Mutating an antibody Fv against NusB

The target is transcription antitermination protein NusB from Escherichia coli O81: MKPAARRRARECAVQALYSWQLSQNDIADVEYQFLAEQDVKDVDVLYFRELLAGVATNTAYLDGLMKPYLSRLLEELGQVEKAVLRIALYELSKRSDVPYKVAINEAIELAKSFGAEDSHKFVNGVLDKAAPVIRPNKK

The starting Fv, with its heavy chain (HC) and light chain (LC) each numbered sequentially, is: VH: EVQLVQSGAEVKKPGESLKISCKGSGYTFTDRAIGWVRQMPGKGLEWMGIIFPEKGVARYSPSFQGQVTISADKSITTAYLQWSSLKASDTAMYYCARAGRGFSLDYWGQGTLVTVSS VL: DIVMTQTPLSSPVTLGQPASISCRSSQSLLSLYGFNALSWLQQRPGQPPRLLIYDASNRYSGVPDRFSGSGAGTDFTLKISRVEAEDVGVYYCMQSLEAPHTFGGGTKVEIK

The two are predicted to dock like this:
């Protein structure tokens, strides 16, 4: 509910999705272990779980939303960039309560916090093209 | 090839301390959590808690919180269950088990019988 | 805590006949990911428990196909299609949806 707690939830989701993308473990086990091992007192835990479940159960759909705008193969994306884009596209396509600009700005901030030096430029470039297709009214 | 080998049976008196061990082999120890399960004589199974060996974080059933300590030493692939002051009611078989998919318990140690009597 | 209730407490069965064990949970075990966090364990006399079924219906490696799990939500069943002498023991359900993980009270399968 609180914006700061939701931002913490997105940050946790990037880290958990990173682990999931690199492992052969089920997303539910990744989530369980993450919540057991981490201090989550300032995290919107329900939103964190929503993001993990939303991305993991819609992965093919979300990847399909970004593929036309990738300059390289999906498999060649950095794991942070992939996780950040999946979260943003989930919010844009499935969470009408998350404003258009918020979903994009939060993705850029996640890429700055967790990605390589230019990851935020890459993420922004992809979302600039994908987001208007998902939400033509930009709301 | 996955094995969990527990330390041997213990006969103790009330008030004594005890630390029993569970050594894992045949897998990457830090990849899987280890759970501890109590079985009192003639009774069913009770989940005591779990440890995640990579960071050494333990979580306890409320019934056992503050009663035991669960720990791990990943350098020797070993988990521990420890009492600071045993009670007669701690007499039981204690199992360690590895968490597999869905945190099902897919490999079990042979058990450690702890007998606490005066 | 999620309470797990098993029935029957004892199931005497003629060799070669089926056995059926019920497990009910005090709340749904259906995860956000669409699977049920329920497993079945077998404990033969004098032995540690052994995993039979995970995710309500998936047989663990090396478990004979006469064992099957079914059910969803709050109601689950373990079936042994043809009981053999080696199937004597106590069977437990366990939920792992949330900590503390909890077991059913056990069902003793014995040959009559």
């Amino acid at each position: 509910m609180k914006p700061a707690a939701r931002r913490r939830a997105r940050e946790c989701a990037v880290q958990a999705l990173y682990s999931w993308q690199l492992s052969q473990n089920d997303i539910a086990d990744v989530e369980y272990q993450f919540l057991a091992e981490q201090d989550v007192k300032d995290v919107d835990v329900l939103y964190f779980r929503e993001l993990l479940a939303g991305v993991a159960t819609n992965t093919a759909y979300l990847d399909g939303l970004m593929k036309p705008y990738l300059s390289r193969l999906l498999e060649e994306l950095g794991q942070v960039e992939k996780a950040v884009l999946r979260i943003a596209l989930y919010e844009l396509s499935k969470r009408s309560d998350v404003p258009y600009k918020v979903a994009i700005n939060e993705a850029i901030e996640l890429a700055k916090s967790f990605g390589a030096e230019d990851s935020h430029k890459f993420v922004n470039g992809v979302l600039d093209k994908a987001a208007p297709v998902i939400r033509p009214n930009k709301k | 090839e996955v094995q969990l080998v527990q330390s041997g049976a213990e006969v103790k008196k009330p008030g004594e301390s005890l630390k029993i061990s569970c050594k894992g082999s045949g897998y990457t120890f830090t990849d899987r959590a280890i759970g501890w399960v109590r079985q009192m004589p003639g009774k069913g199974l009770e989940w005591m808690g779990i440890i995640f060996p990579e960071k050494g974080v333990a979580r306890y059933s409320p019934s056992f919180q503050g009663q035991v300590t669960i720990s791990a030493d990943k350098s020797i692939t070993t988990a521990y269950l420890q009492w600071s002051s045993l009670k007669a009611s701690d007499t039981a078989m204690y199992y360690c088990a590895r968490a597999g998919r869905g945190f099902s318990l897919d490999y079990w140690g042979q058990g450690t019988l702890v007998t606490v009597s005066s | 805590d999620i309470v797990m209730t098993q029935t029957p407490l004892s199931s005497p069965v003629t060799l070669g006949q089926p056995a059926s064990i019920s497990c009910r949970s005090s709340q749904s075990l259906l995860s956000l990911y669409g699977f049920n966090a329920l497993s079945w364990l077998q404990q033969r006399p004098g032995q540690p428990p052994r995993l039979l079924i995970y995710d309500a219906s998936n047989r663990y490696s090396g478990v004979p196909d006469r064992f099957s799990g079914s059910g969803a939500g709050t109601d689950f069943t373990l079936k042994i299609s043809r009981v053999e002498a080696e199937d004597v023991g106590v069977y437990y359900c366990m939920q792992s949806l949330e900590a503390p993980h909890t077991f059913g009270g056990g069902t003793k399968v014995e040959i009559k």

All structures and changes in binding here are computed predictions, not measurements.

Trial 1 makes HC Lys55Ser, LC Phe35Tyr and LC His101Glu in the starting design, and the predicted effect is positive. HC Ser55 hydrogen bonds to target Glu37, where the lysine only rested against it. LC Tyr35 lies against target Ala28 as the phenylalanine did, and LC Glu101 keeps the histidine's hydrogen bond and close contact with target Tyr32. A carboxylate is a good acceptor for a tyrosine hydroxyl, which may help, but no single mutation can be credited. This becomes the working design.

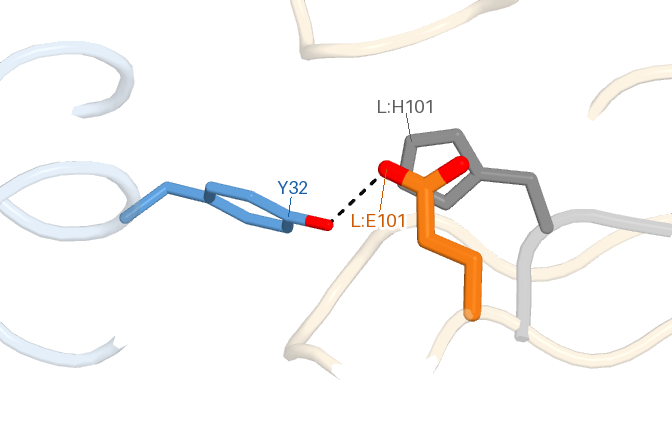
LC His101Glu beside target Tyr32, with the old side chain in gray, the new one in orange and the target in blue. In every panel, a dashed line is a polar contact in that particular model; the text counts only contacts that most of the models share.

Trial 2 introduces HC Ser55Lys, HC Gly102Arg and LC Ala56Gly, and the modelled interaction gets stronger. HC Arg102 keeps the glycine's backbone hydrogen bond to target Asp29 and adds a salt bridge to target Asp26. The restored HC Lys55 gives up the hydrogen bond to target Glu37, and LC position 56 stays clear of the target. Extra positive charge at an acidic patch is the likeliest source of the gain. All three mutations are carried forward.

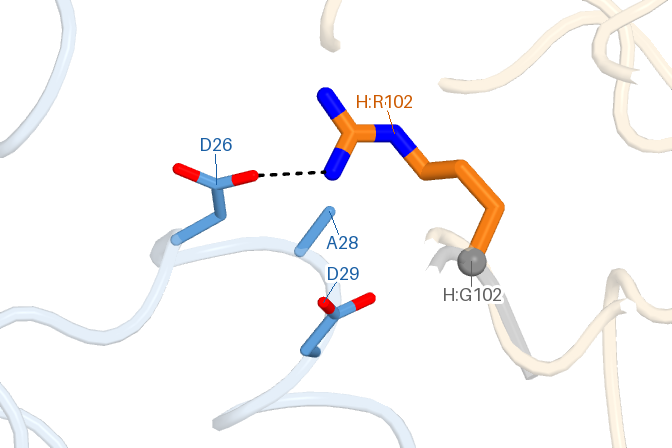
HC Gly102Arg with target Asp26, Ala28 and Asp29.

Trial 3, with HC Asp31Ala, HC Arg32Lys and HC Ser104Arg, is predicted to be tolerated, leaving binding about level. None of these positions holds a steady target contact before or after. Elsewhere, the backbone of LC Leu97 gains a hydrogen bond to target Arg49 and HC Phe52 trades target Glu37 for Tyr32, while HC Phe103 loses target Asp29. The working design is unchanged.

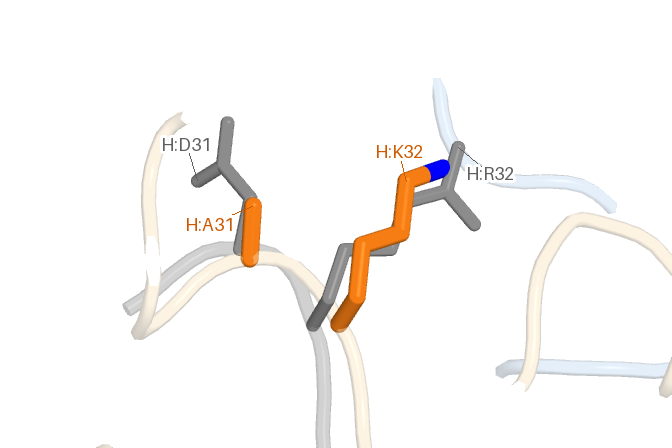
HC Asp31Ala and HC Arg32Lys, with no target residue near enough to draw.

Trial 4 combines HC Asp31Ala, HC Ala99Pro and LC Tyr35Phe, and the predicted effect is neutral. Either ring at LC position 35 sits against target Ala28, so that contact does not need the hydroxyl. Neither HC position engages the target. A salt bridge appears between HC Lys55 and target Glu37 while that between LC Glu98 and target Arg49 disappears, perhaps an even exchange. The mutations are not kept.

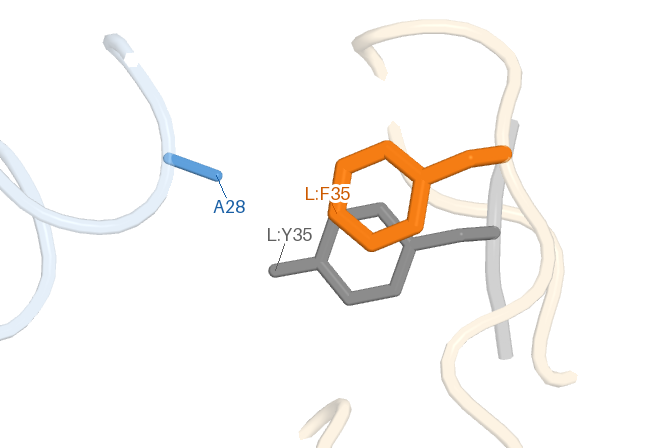
LC Tyr35Phe next to target Ala28.

Trial 5 brings together HC Ala99Pro, HC Ser104Arg and LC Tyr35Phe, and predicted binding is stronger. LC Phe35 still meets target Ala28, and the two HC positions, both in CDR-H3, have no steady target contact. However, HC Ile50 and HC Phe52 now close around target Tyr32 and the LC Leu97 backbone bonds to target Arg49, although HC Phe103 leaves target Asp29. Proline restricts the backbone, so an indirect effect on loop shape is plausible. Each mutation has already appeared in a neutral trial, which suggests that context matters. This set joins the working design.

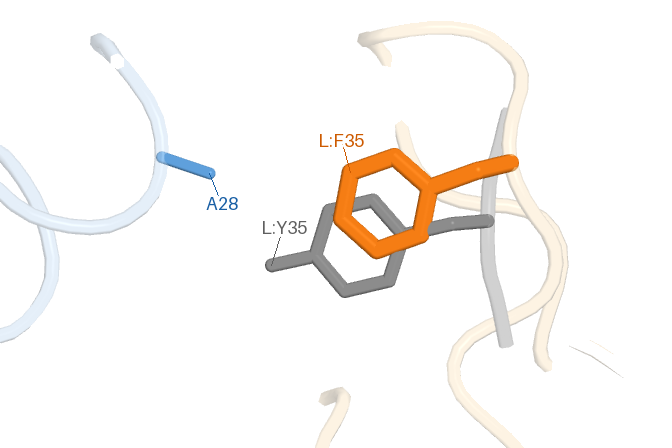
The LC Tyr35Phe side chains and target Ala28.

Trial 6 tests HC Ile50Leu, LC Leu32Phe and LC Glu101Met, and the modelled interaction gets much weaker. LC Met101 still touches target Tyr32 but lacks the glutamate's hydrogen bond, and both HC Leu50 and HC Phe52 fall away from that ring. LC Phe32 keeps target Arg49 and Glu50 while exchanging Ala53 for Leu46. The looser hold on target Tyr32 may outweigh new polar contacts from HC Arg32 and HC Arg59. The set is dropped.

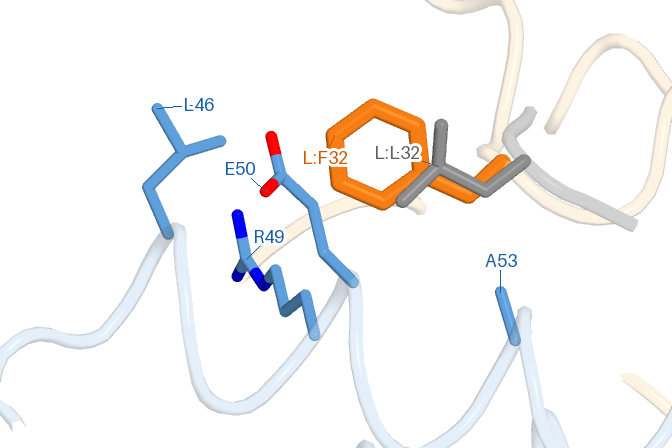
LC Leu32Phe among target Leu46, Arg49, Glu50 and Ala53.

In trial 7, HC Arg32Tyr, HC Pro99Ala and LC Glu101His are predicted to be very damaging. LC His101 preserves the hydrogen bond and contact with target Tyr32, HC position 32 loses only a glancing contact with target Asp29, and HC position 99 remains off the target. These small changes hardly explain so large a loss. It may be indirect, since HC Ile50, Phe52 and Arg102 no longer rest against target Tyr32, Glu37 and Asp26, respectively. The working design stands.

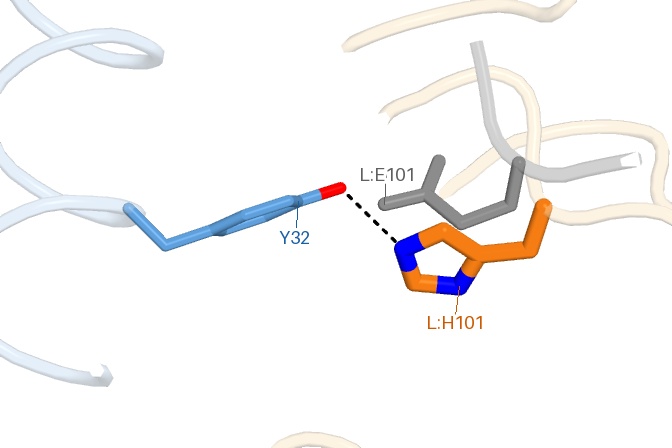
LC Glu101His with target Tyr32.

Trial 8 makes HC Val57Ala, HC Ala58Thr and HC Arg104Ala, and the predicted effect is negative. The smaller HC Ala57 still reaches target Glu37, HC Thr58 just grazes target Ala36, and HC position 104 has no steady contact either way. Nearby, HC Phe52 loses target Glu37 and HC Arg59 moves from target Ala36 to Tyr32. CDR-H2 may fit this end of the helix less well, and the mutations are discarded.

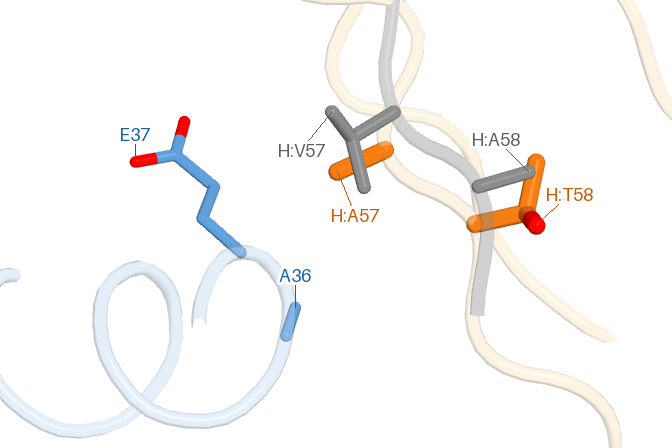
HC Val57Ala and HC Ala58Thr near target Ala36 and Glu37.

Trial 9 applies HC Phe52His, LC Leu32His and LC Tyr33Arg, and predicted binding is far weaker. No reliable placement of the Fv emerges, so only the old contacts can be read. HC Phe52 spans target Tyr32, Gln33, Ala36 and Glu37, and LC Leu32 lies along target Arg49, Glu50 and Ala53. LC Tyr33 covers target Ile27, Ala28 and Ala53 and hydrogen bonds to target Glu31. More polar side chains probably suit these close-fitting sites poorly. None is retained.

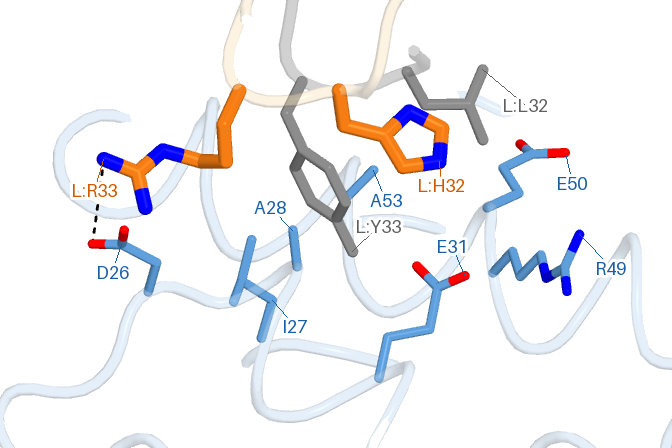
LC Tyr33Arg and LC Leu32His with target residues including Ile27, Ala28, Glu31, Arg49 and Ala53.

In trial 10, HC Phe52Tyr, HC Phe103Val and LC Phe35Ile are predicted to weaken binding greatly. The new complex is too uncertain for contacts to be assigned. In the working design, both HC phenylalanines touch target Tyr32 and LC Phe35 touches target Ala28. Smaller branched side chains may not fill the space of a ring, and the added hydroxyl may not fit, but these causes cannot be separated. The phenylalanines stay.

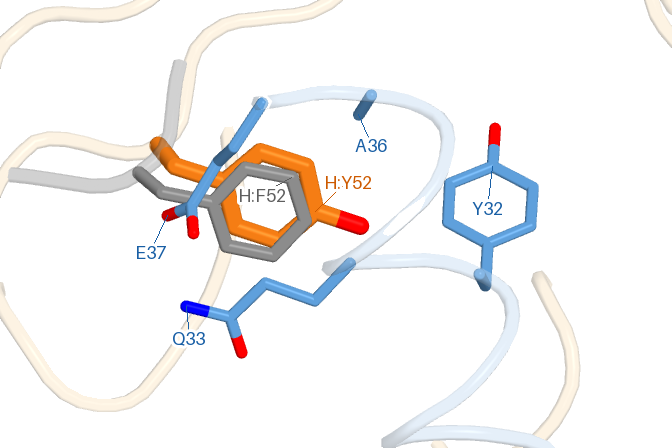
HC Phe52Tyr with target Tyr32, Gln33, Ala36 and Glu37.

Trial 11 uses HC Asp31Ala, HC Arg32Lys and HC Pro99Ala, and the modelled interaction gets weaker. At these positions, only the faint contact of HC Arg32 with target Asp29 is lost. Elsewhere, HC Ile50 leaves target Tyr32 and LC Leu97 loses its backbone bond to target Arg49. The HC Ile50 contact also goes when the proline is removed in trial 7, which fits a supporting role for HC Pro99 without proving one. The working design is kept.

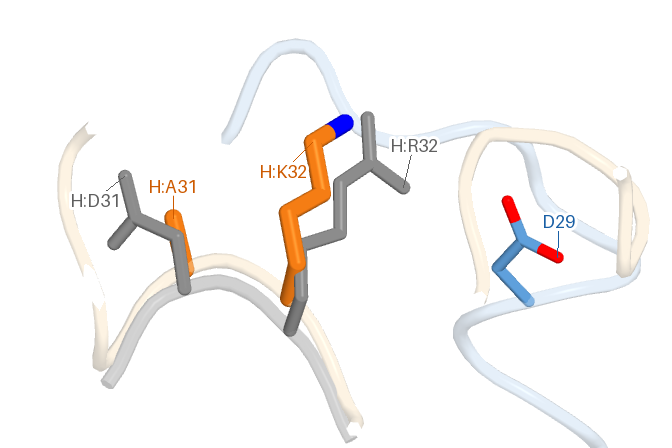
HC Arg32Lys and HC Asp31Ala near target Asp29.

Trial 12 introduces HC Phe52His, HC Arg59Tyr and HC Arg102His, and the predicted effect is strongly negative. The Fv has no dependable modelled position. The mutations replace the broad HC Phe52 ring, the HC arginine that touches target Ala36, and an HC arginine that pairs with target Asp26. Histidine is shorter than arginine and mostly uncharged at neutral pH, so it is probably a poor substitute in that salt bridge. Nothing is carried forward.

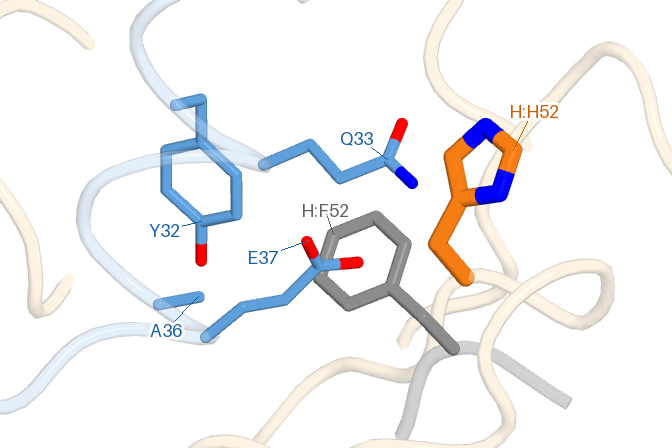
HC Phe52His alongside target Tyr32, Gln33, Ala36 and Glu37.

Trial 13 alters CDR-H2 with HC Phe52Ser, HC Lys55Asn and HC Val57His, and predicted binding is much weaker. Again the arrangement of the complex is unresolved. Serine cannot cover the stretch of helix that the phenylalanine does, and histidine may crowd the valine's place against target Glu37. HC Lys55 only brushes target Glu37 and Gln38, so its replacement seems a less likely cause. The set is rejected.

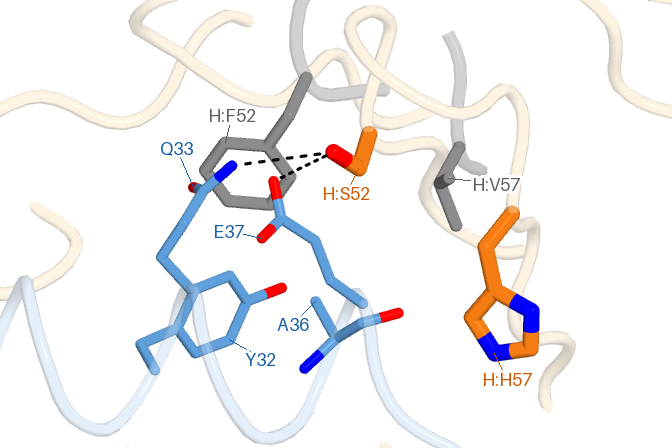
HC Phe52Ser and HC Val57His with target Tyr32, Gln33, Ala36 and Glu37.

Trial 14, comprising HC Arg32Lys, HC Lys55Ser and HC Phe103Tyr, is predicted to be highly damaging. The local contacts do not show why: HC Ser55 hydrogen bonds to target Glu37, HC Tyr103 reaches target Asp29 and Gln33 as well as Tyr32, and HC position 32 gives up little. However, HC Ile50 and HC Phe52 both lose target Tyr32, so the extra hydroxyl may disturb the fit around that ring. The working design stays as it is.

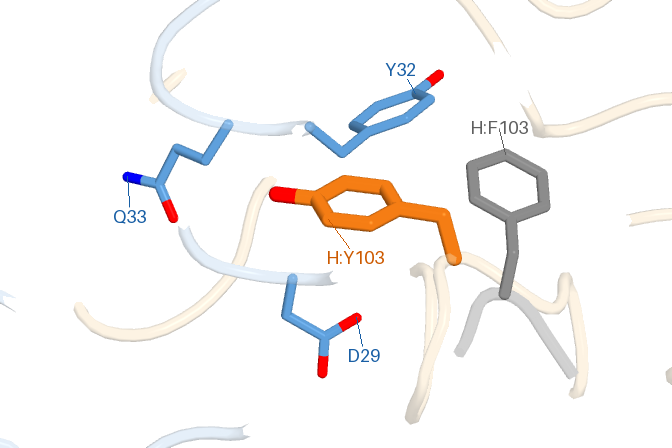
HC Phe103Tyr with target Asp29, Tyr32 and Gln33.

In trial 15, HC Arg32Lys, HC Gly56Ser and LC Glu101Gln are predicted to weaken binding. Neither new HC residue makes a steady target contact. LC Gln101 loses the hydrogen bond to target Tyr32 and only skims the ring, which HC Ile50 also leaves. Glutamine is about the size of glutamate but uncharged, so the carboxylate itself may matter here. These mutations are set aside.

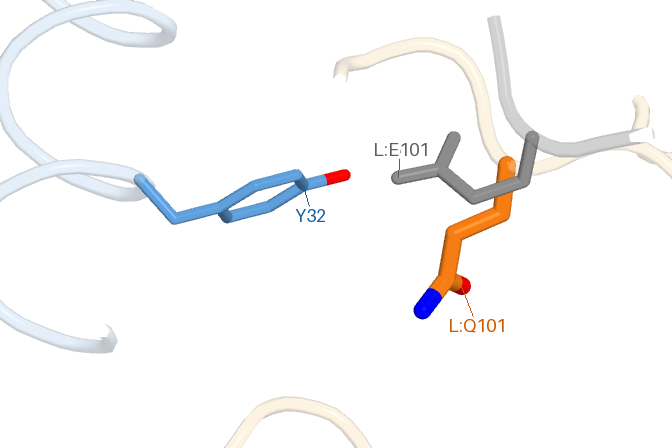
LC Glu101Gln beside target Tyr32.

Trial 16 makes HC Ile50Leu, HC Phe52Leu and LC Tyr33Arg, and the modelled interaction gets far weaker. No trustworthy binding geometry results. The original HC residues both flank target Tyr32, and leucine keeps their hydrophobic character but not their shape. Arginine at LC position 33 could in principle pair with target Glu31, yet probably cannot replace the ring over target Ile27, Ala28 and Ala53. The original residues remain.

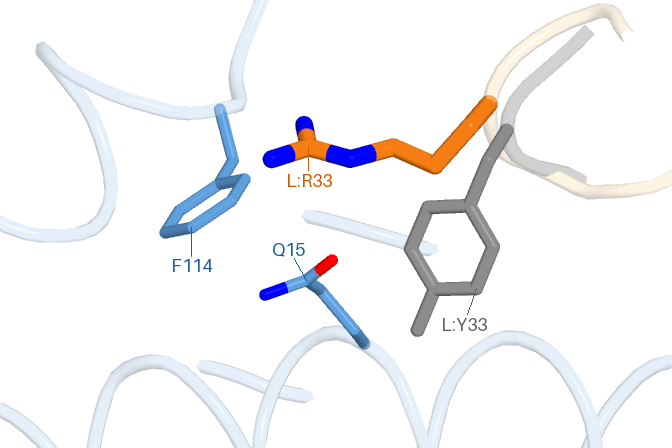
LC Tyr33Arg with target Gln15 and Phe114, the previous binder superimposed on the new pose.

Trial 17 tests HC Asp31Ala, HC Lys55Asp and HC Gly56Ser, and the predicted effect is negative. The Fv docks differently. HC Asp55 leaves target Glu37 and Gln38 to touch target Leu46 and form a salt bridge with target Arg49. HC Ala31 now makes a backbone hydrogen bond with target Val40 and meets target Lys41, while HC Ser56 stays clear. Repulsion between the new aspartate and target Glu37 might encourage the move. The variant is not adopted.

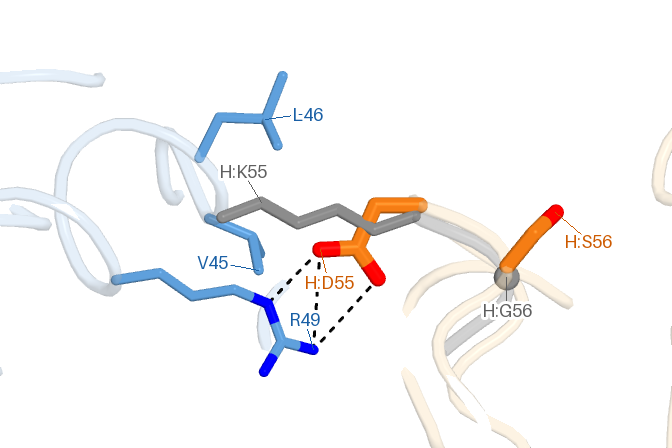
HC Lys55Asp and HC Gly56Ser with target Val45, Leu46 and Arg49, the previous binder superimposed on the new pose.

Trial 18 combines HC Lys55Ser, HC Phe103Tyr and LC Glu101Arg, and predicted binding is far weaker. HC Ser55 gains a hydrogen bond to target Glu37, HC Tyr103 hydrogen bonds with target Asp29, and LC Arg101 keeps the bond to target Tyr32. As in trial 14, though, HC Ile50 and HC Phe52 part from target Tyr32. Added hydrogen bonds apparently do not make up for the poorer fit, and the working design is retained.

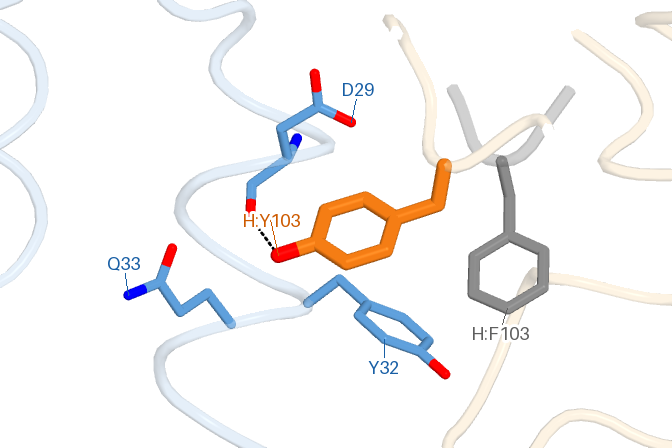
HC Phe103Tyr among target Asp29, Tyr32 and Gln33.

The best design overall is the working design from trial 5: VH: EVQLVQSGAEVKKPGESLKISCKGSGYTFTDRAIGWVRQMPGKGLEWMGIIFPEKGVARYSPSFQGQVTISADKSITTAYLQWSSLKASDTAMYYCARPGRRFRLDYWGQGTLVTVSS VL: DIVMTQTPLSSPVTLGQPASISCRSSQSLLSLYGFNALSWLQQRPGQPPRLLIYDGSNRYSGVPDRFSGSGAGTDFTLKISRVEAEDVGVYYCMQSLEAPETFGGGTKVEIK

It differs from the start by HC Ala99Pro, HC Gly102Arg, HC Ser104Arg, LC Ala56Gly and LC His101Glu. Its predicted binding is far stronger than that of the starting Fv, and its interface is modelled with confidence.

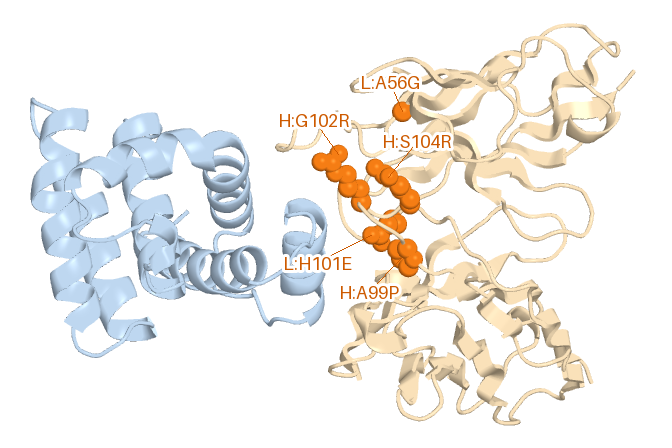
The whole final complex, with NusB in pale blue, the Fv in pale orange and side chains that differ from the start as orange spheres.

The predictions favor a binder that encloses target Tyr32 with the hydrophobic HC Ile50, Phe52 and Phe103 and offers it a carboxylate from LC Glu101. They favor arginines at HC positions 101 and 102 for target Asp26, with a backbone hydrogen bond to target Asp29. The LC Tyr33 and Phe35 rings cover target Ala28, and the tyrosine bonds to target Glu31. LC Leu32, the LC Leu97 backbone and the acidic LC Glu98 hold target Arg49, while HC Val57 and Arg59 meet target Glu37 and Ala36. HC Pro99 and Arg104 may help indirectly.

Because mutations always come in groups, individual preferences are inferences. The predictions accept phenylalanine or tyrosine at LC position 35. They disfavor sets that replace HC Phe52, HC Phe103, LC Tyr33 or LC Glu101, even with similar residues where tried, or that put aspartate at HC position 55. They also argue against gaining peripheral hydrogen bonds at the cost of the close fit around target Tyr32.